Designing an antibody Fv against potato multicystatin

The target is a cystatin domain of multicystatin from Solanum tuberosum.

Target sequence: KPGGIIIVPFPNSPEFQDLARFAVQDFNKKENGHLEFVENLNVKEQVVAGMMYYITLAATDARKKEIYETKILVKEWENFKEVQEFKLVGDATK

Starting Fv (heavy chain H: and light chain L:, each numbered sequentially): VH: QVQLVQSGAEVKKPGSSVKVSCKASGYTFTSYRIHWVRQAPGQGLEWMGEISTYSGTTDYNQRFKGRVTITADESTSTAYMELSSLRSEDTAVYYCARSYIYFSPRFDIWGQGTLVTVSS VL: DIVMTQTPLSLSVTPGQPASISCRSSQSLIYRARGSVLHWYLQKPGQSPQLLIYEASNRASGVPDRFSGSGSGTDFTLKISRVEAEDVGVYYCMQGGGKTKTFGQGTKLEIK

All structures and outcomes here come from computational prediction, with no binding measured.

1. Problem: What happens when the starting design takes the swap L:R34Y, in CDR-L1?

Solution: Predicted affinity falls. L:Arg34 rests against target Met51, and tyrosine does the same, so the contacts do not explain the drop. An aromatic ring is often a good neighbour for methionine, but here it picks up no new partner. The starting design remains the running best.

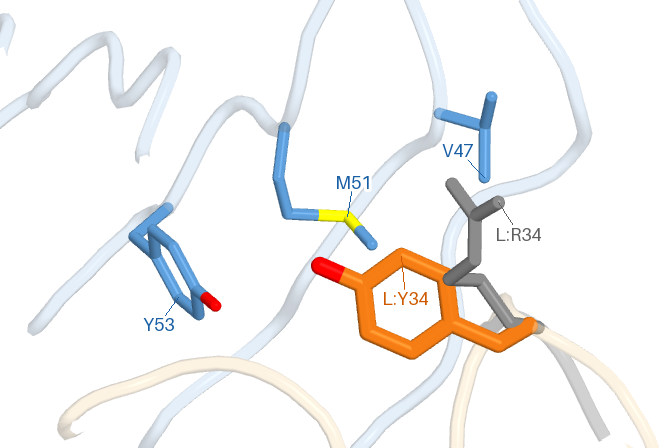
L:R34Y beside target Val47, Met51 and Tyr53, with the old side chain gray, the new one orange and target residues blue. Only one of the repeated predictions is pictured each time, with dashes for its possible hydrogen bonds; the text goes by what most predictions agree on, which may be fewer bonds.

2. Problem: How does H:S31N + H:Y54F + L:R34Y compare with the starting design?

Solution: The combination is predicted to be neutral, and it is not kept. In CDR-H2, H:Tyr54 only grazes the target, whereas phenylalanine lies along the target helix at Asp18, Arg21, Phe22 and Gln25. Meanwhile H:Asn31 loses serine's hydrogen bond to target Asn79, and the backbones of H:Ile101 and H:Tyr102 lose theirs to target Glu76. Gains and losses may cancel.

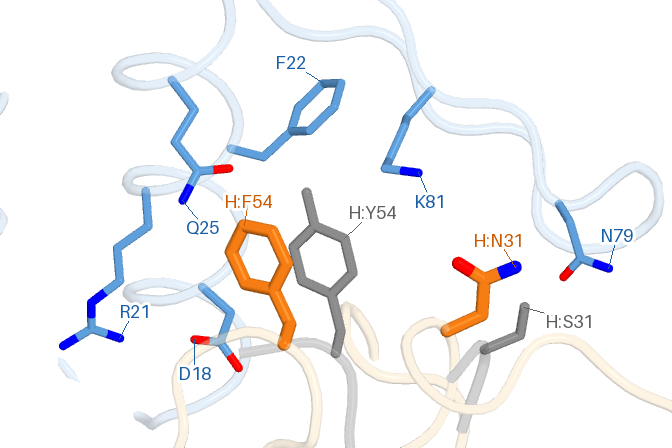
H:Y54F and H:S31N with target Asp18, Arg21, Phe22, Gln25 and Asn79.

3. Problem: What does H:Y54F + H:Y102F + L:R34Y do to the starting design?

Solution: Predicted binding is stronger, and this candidate becomes the running best. H:Phe54 again lies along the helix. In CDR-H3, H:Phe102 keeps target Asp18, Leu19 and Lys81 but trades Glu76 for Phe22 and Val74, a more hydrophobic setting that plausibly suits a ring without a hydroxyl. Backbone hydrogen bonds to target Glu76 are lost, but H:Arg106 forms a salt bridge to it, and H:Ser104 bonds to target Glu15. Comparison with candidate 2 points toward H:Y102F, though keeping H:Ser31 may also matter.

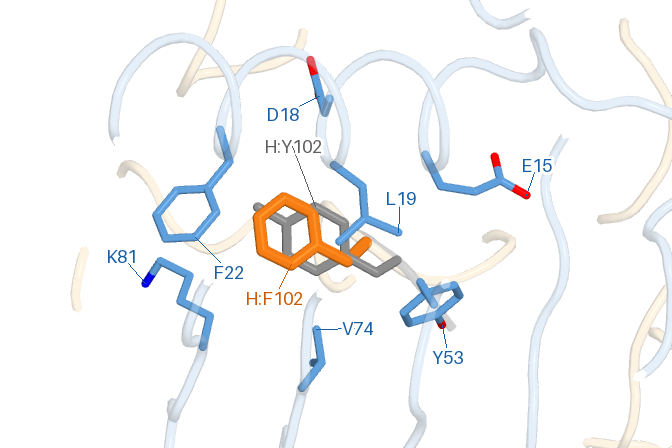
H:Y102F among target Asp18, Leu19, Phe22, Val74 and Lys81.

4. Problem: With those swaps carried forward, what is the effect of H:F54W?

Solution: The modelled interaction gets weaker. Tryptophan still touches target Asp18, Arg21 and Phe22 but loses Gln25. Despite new contacts at target Pro14, H:Phe102 parts from target Phe22 and Val74, suggesting that the larger ring unsettles the neighbouring CDR-H3 packing. H:Phe54 stays.

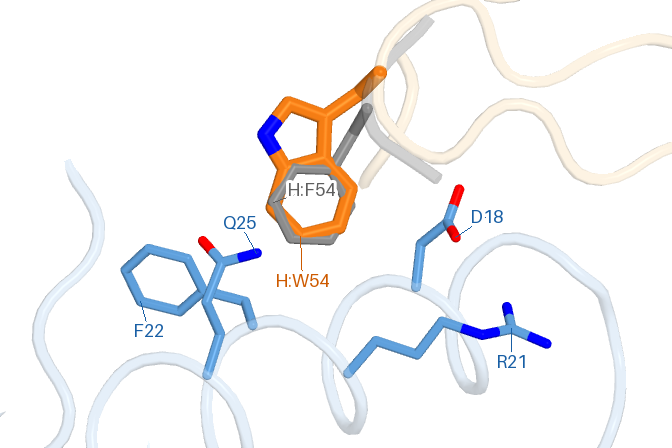
H:F54W against target Asp18, Arg21, Phe22 and Gln25.

5. Problem: How does the running best respond to H:S55W + H:F103R + L:A33H?

Solution: Predicted affinity falls sharply, and the candidate is dropped. H:Arg103 forms a salt bridge with target Glu76, and L:His33 reaches target Gln46, Val47 and Met51. However, H:Trp55 gives up serine's hydrogen bond to target Asp18 and covers the helix patch used by H:Phe54, which loses Asp18 and Arg21. Competition between the rings is a plausible cause, though no swap is isolated.

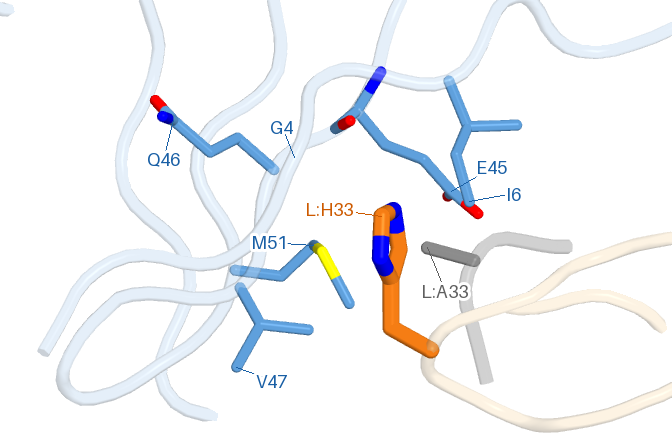
L:A33H near target Ile6, Glu45, Gln46, Val47 and Met51.

6. Problem: What follows from H:S31L + H:R33F + L:R32N?

Solution: The set is predicted to be strongly deleterious. No reliable complex emerges, so only the old contacts offer clues. H:Ser31 bonds to target Asn79, H:Arg33 to target Asp18 and the Pro14 backbone, and L:Arg32 to target Glu45 and Tyr53. Removing positive charges that face acidic residues probably costs much. The running best stands.

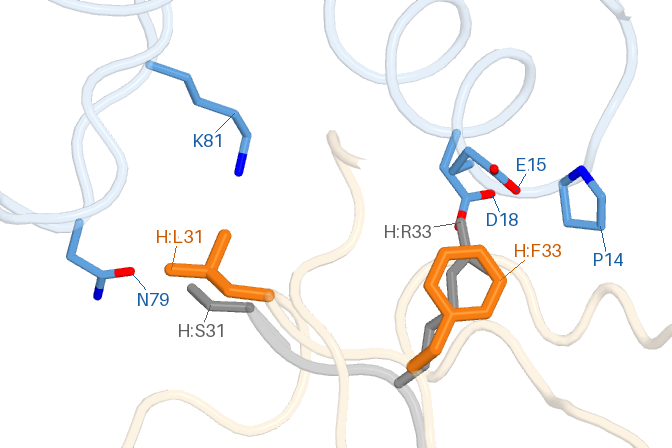
H:R33F and H:S31L with target Pro14, Glu15, Asp18 and Asn79.

7. Problem: What does H:S55N do by itself?

Solution: Predicted binding is much weaker, so serine stays. Asparagine still hydrogen-bonds to target Asp18, but H:Phe54 comes away from target Asp18 and Arg21, and H:Phe102 from target Val74. New contacts around target Pro14 and Glu15 do not compensate. This position seems to need a very small side chain, since keeping the hydrogen bond is not enough.

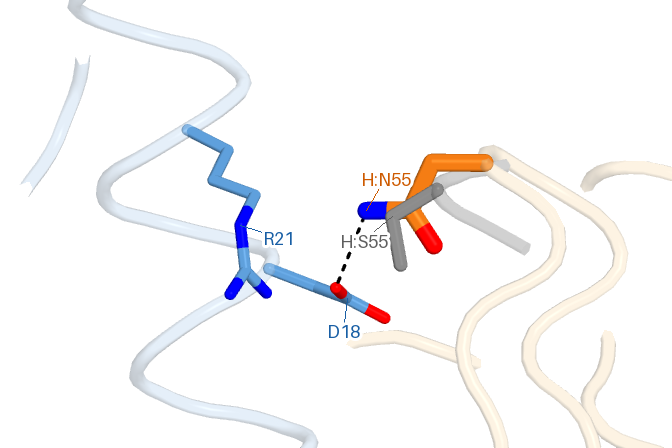
H:S55N next to target Asp18 and Arg21.

8. Problem: How does H:S31H + H:F102Y + H:F103N fare?

Solution: The modelled interaction gets far weaker, and the swaps are discarded. The Fv cannot be placed with confidence. In the running best, H:Phe102 and H:Phe103 both lean on target Val74, so making both more polar may undermine that hydrophobic patch. Replacing H:Ser31, the partner of target Asn79, could also contribute.

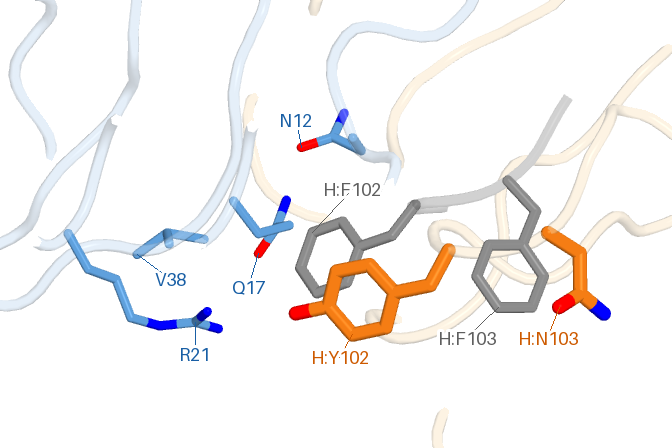
H:F102Y and H:F103N, with the old binder laid onto the new pose, near target Asn12, Gln17, Arg21 and Val38.

9. Problem: What is the effect of H:S31Q, in CDR-H1?

Solution: Predicted affinity falls. Glutamine keeps the hydrogen bond to target Asn79 and adds packing against it. Elsewhere, H:Phe54 loses target Arg21 and Gln25, and H:Tyr100 loses target Val74. The longer side chain may hold its partner at the price of shifting other loops. H:Ser31 is retained.

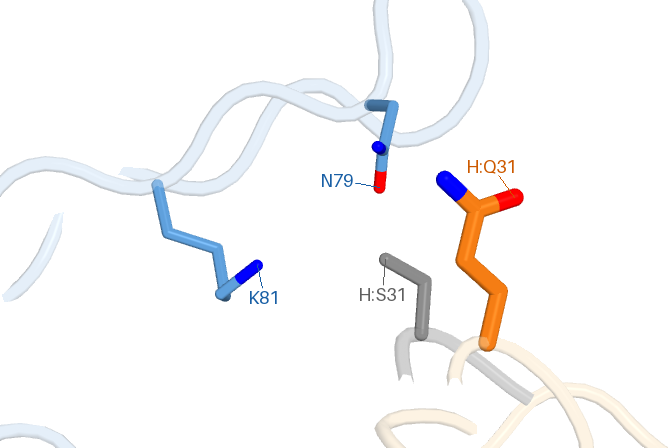
H:S31Q beside target Asn79 and Lys81.

10. Problem: What comes of H:S52N + H:F54Y + L:Y31F?

Solution: Together they are predicted to be highly deleterious, and none is kept. The candidate has no trustworthy pose. Beforehand, H:Ser52 bonds to target Asp18, H:Phe54 covers the helix, and L:Tyr31 touches target Phe10. H:Tyr54 is compatible with a defined interface in the starting design, so crowding by H:Asn52 is a reasonable but untested suspect.

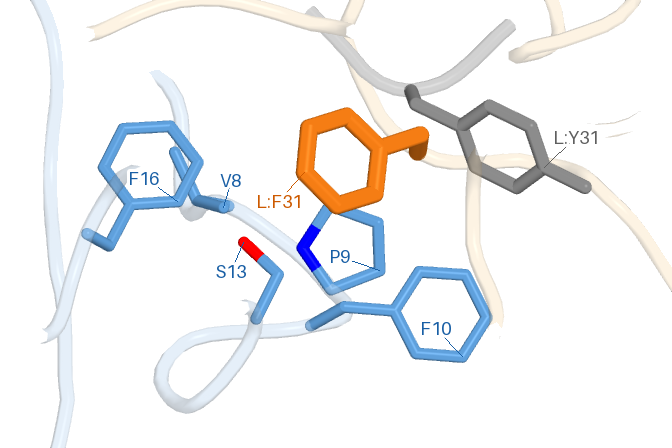
L:Y31F with target Val8, Pro9, Phe10, Ser13 and Phe16.

11. Problem: What happens with H:F103K, in CDR-H3?

Solution: Predicted affinity rises, making this the running best. Phenylalanine lies against target Val74 and Glu76; lysine gives up Val74 and forms a salt bridge with Glu76. Charge pairing appears to suit this spot better than a ring does, even though L:Tyr31 loses its contact with target Phe10 and L:Arg32 its hydrogen bond to target Tyr53. The similar bridge in candidate 5 may have been masked by the accompanying swaps.

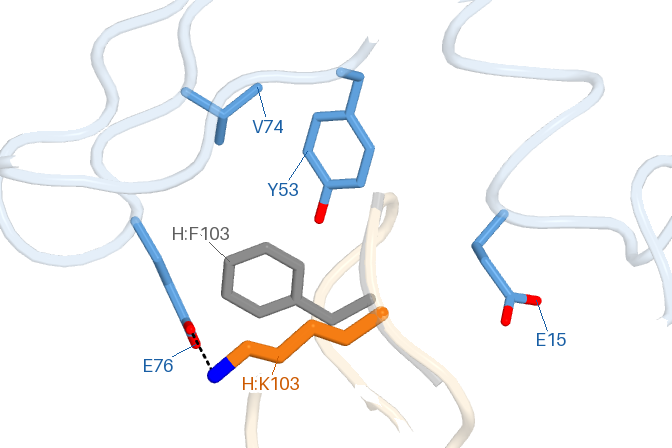
H:F103K among target Glu15, Tyr53, Val74 and Glu76.

12. Problem: With H:Lys103 in place, what does L:G97D do in CDR-L3?

Solution: The swap is predicted to be beneficial and joins the running best. Glycine only brushes target Phe10, and aspartate makes no lasting contact with the target, so the contacts leave the gain unexplained. An indirect effect on loop shape is possible, since aspartate allows less backbone freedom than glycine.

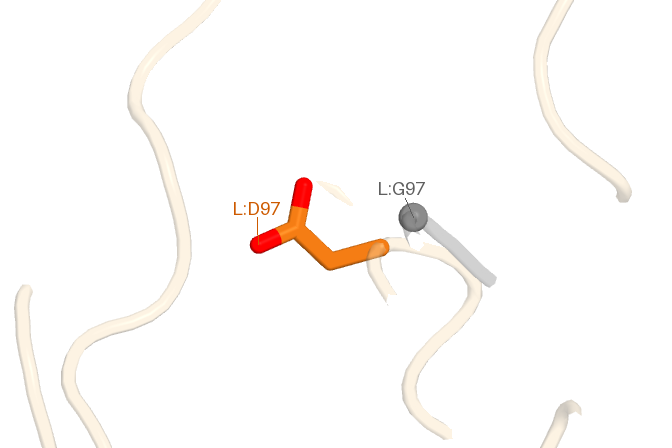
L:G97D, with no target residue close enough to be drawn.

13. Problem: How does H:S55Y + H:K103Y + H:R106N compare with the running best?

Solution: Predicted binding is far weaker, and the candidate is set aside. H:Lys103 and H:Arg106 both pair with target Glu76; H:Tyr103 offers only packing, on target Met51, Tyr53, Val74 and Glu76, while H:Asn106 finds no stable partner. H:Tyr55 bonds to the target helix backbone, but H:Phe54 loses target Asp18, Arg21 and Phe22. Lost charge pairing and crowding in CDR-H2 may both contribute.

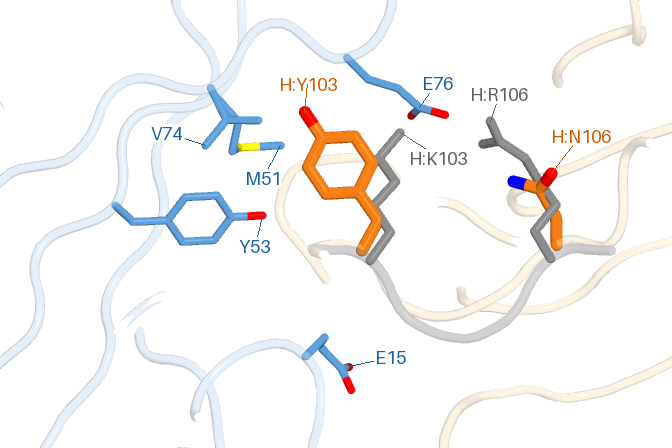
H:K103Y and H:R106N with target Met51, Tyr53, Val74 and Glu76.

14. Problem: What results from H:S55W + H:Y100H + L:I30Y?

Solution: Predicted affinity falls steeply, leaving the running best unchanged. The new pose is too uncertain to interpret. Before the swaps, H:Ser55 engages target Asp18 and Arg21, H:Tyr100 meets target Val74 and Glu76, and L:Ile30 sits on target Pro9 and Phe10. The result fits the other enlargements of H:Ser55, although any of these swaps could be responsible.

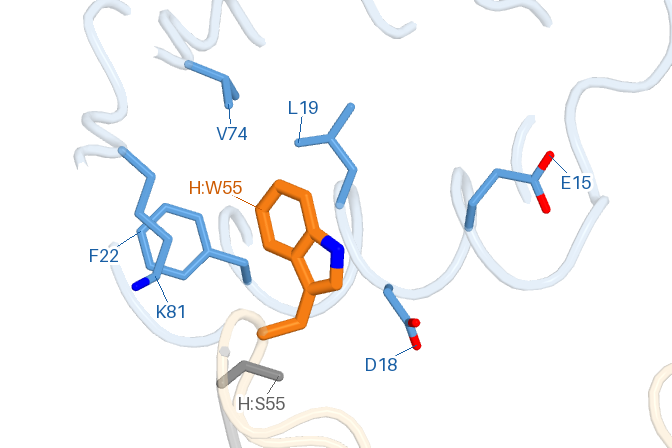
H:S55W, with the old binder laid onto the new pose, near target Asp18, Leu19, Phe22 and Val74.

15. Problem: What is the outcome of H:T28Y + H:R33N + H:I101Y?

Solution: The modelled interaction gets much weaker, and nothing is carried forward. No dependable binding arrangement is found. In the running best, H:Thr28 scarcely reaches target Asn79, while H:Ile101 touches target Asp18 and H:Arg33 forms a salt bridge with it. As in candidate 6, losing that arginine is a likely factor, but the bulk of H:Tyr101 could matter too.

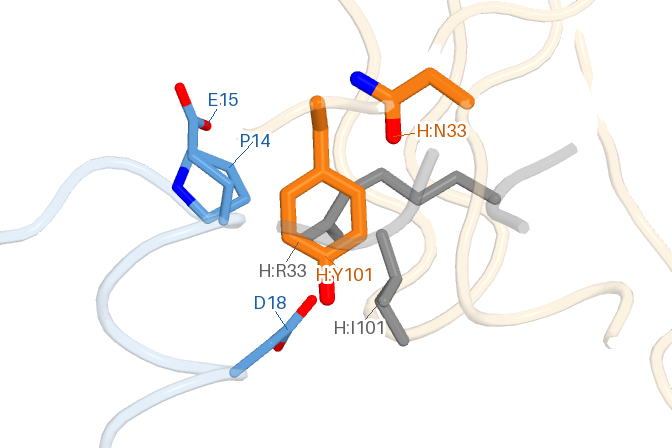
H:R33N and H:I101Y beside target Pro14, Glu15 and Asp18.

16. Problem: What does L:A33W do in CDR-L1?

Solution: It is predicted to be deleterious, so alanine stays. L:Ala33 nestles against target Glu45 and Met51, its backbone hydrogen-bonded to Glu45. Tryptophan reaches the target's N-terminal Lys1, Pro2, Gly4 and Ile6, but the Glu45 hydrogen bond disappears and L:Tyr34 leaves target Met51. Wider contact with a possibly flexible tail seems a poor trade for that close fit.

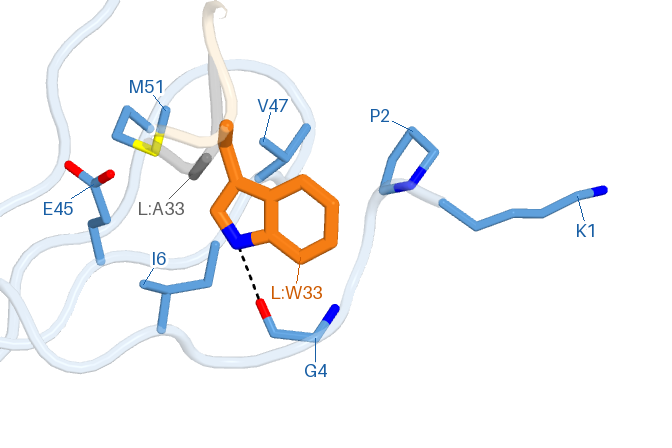
L:A33W with target Lys1, Pro2, Gly4, Ile6, Glu45 and Met51.

17. Problem: How does H:I101D + H:F102Y + L:I30L affect the running best?

Solution: Predicted binding is much weaker, and the swaps are not adopted. The complex is too uncertain to supply new contacts. H:Ile101 lies against target Asp18, so aspartate there could bring like charges together. H:Tyr102 returns a hydroxyl to a ring near target Leu19, Phe22 and Val74, and L:Leu30 reshapes the side chain facing target Pro9 and Phe10. Their effects cannot be separated.

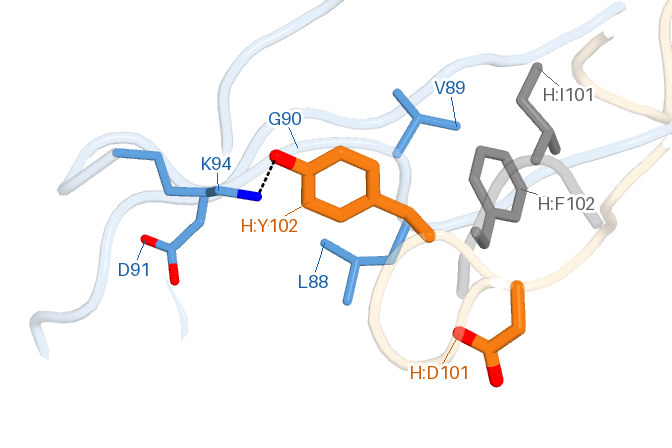
H:F102Y and H:I101D, with the old binder laid onto the new pose, near target Leu88, Val89, Gly90, Asp91 and Lys94.

The best design overall is candidate 12, carrying H:Y54F + H:Y102F + H:F103K + L:R34Y + L:G97D. Its predicted binding is far stronger than that of the starting design, and its interface is modelled with confidence.

Final sequence: VH: QVQLVQSGAEVKKPGSSVKVSCKASGYTFTSYRIHWVRQAPGQGLEWMGEISTFSGTTDYNQRFKGRVTITADESTSTAYMELSSLRSEDTAVYYCARSYIFKSPRFDIWGQGTLVTVSS VL: DIVMTQTPLSLSVTPGQPASISCRSSQSLIYRAYGSVLHWYLQKPGQSPQLLIYEASNRASGVPDRFSGSGSGTDFTLKISRVEAEDVGVYYCMQGDGKTKTFGQGTKLEIK

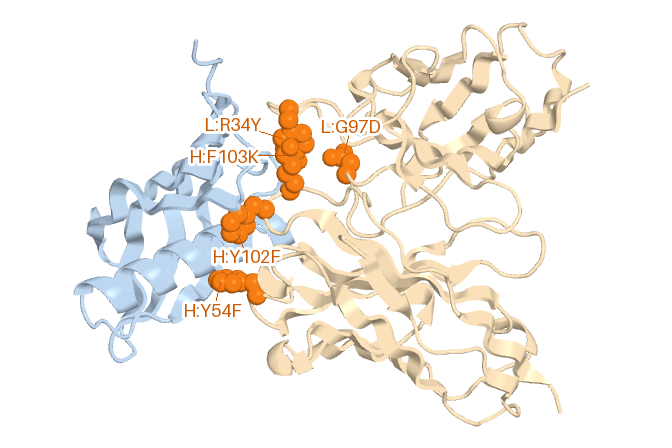
The whole final complex, with the target pale blue, the binder pale orange and side chains that differ from the start as orange spheres.

Against this target, the predictions favor phenylalanines on the helix around target Phe22: H:Phe54 along Arg21 and Gln25, and H:Phe102 toward Leu19 and Val74. They also favor positive side chains opposite the target's acids: H:Arg33 at Asp18, H:Lys103 and H:Arg106 at Glu76, and L:Arg32 at Glu15 and Glu45. Of these charges, only H:Lys103 is tested alone.

Small residues are favored at close hydrogen bonds: H:Ser55 and probably H:Ser52 at target Asp18, H:Ser31 at target Asn79, and L:Ala33 at target Glu45. L:Asp97 raises predicted affinity without a steady contact, whereas L:Tyr34 lowers it when introduced alone and may be merely a passenger.

The predictions argue most clearly against enlarging H:Ser55, and also against tryptophan in place of H:Phe54 or L:Ala33 and glutamine in place of H:Ser31. On evidence from combined swaps only, they disfavor removing the paired positive charges or placing an acid beside target Asp18. Extra contacts at one position are no guarantee of stronger predicted binding when neighbouring residues lose their hold.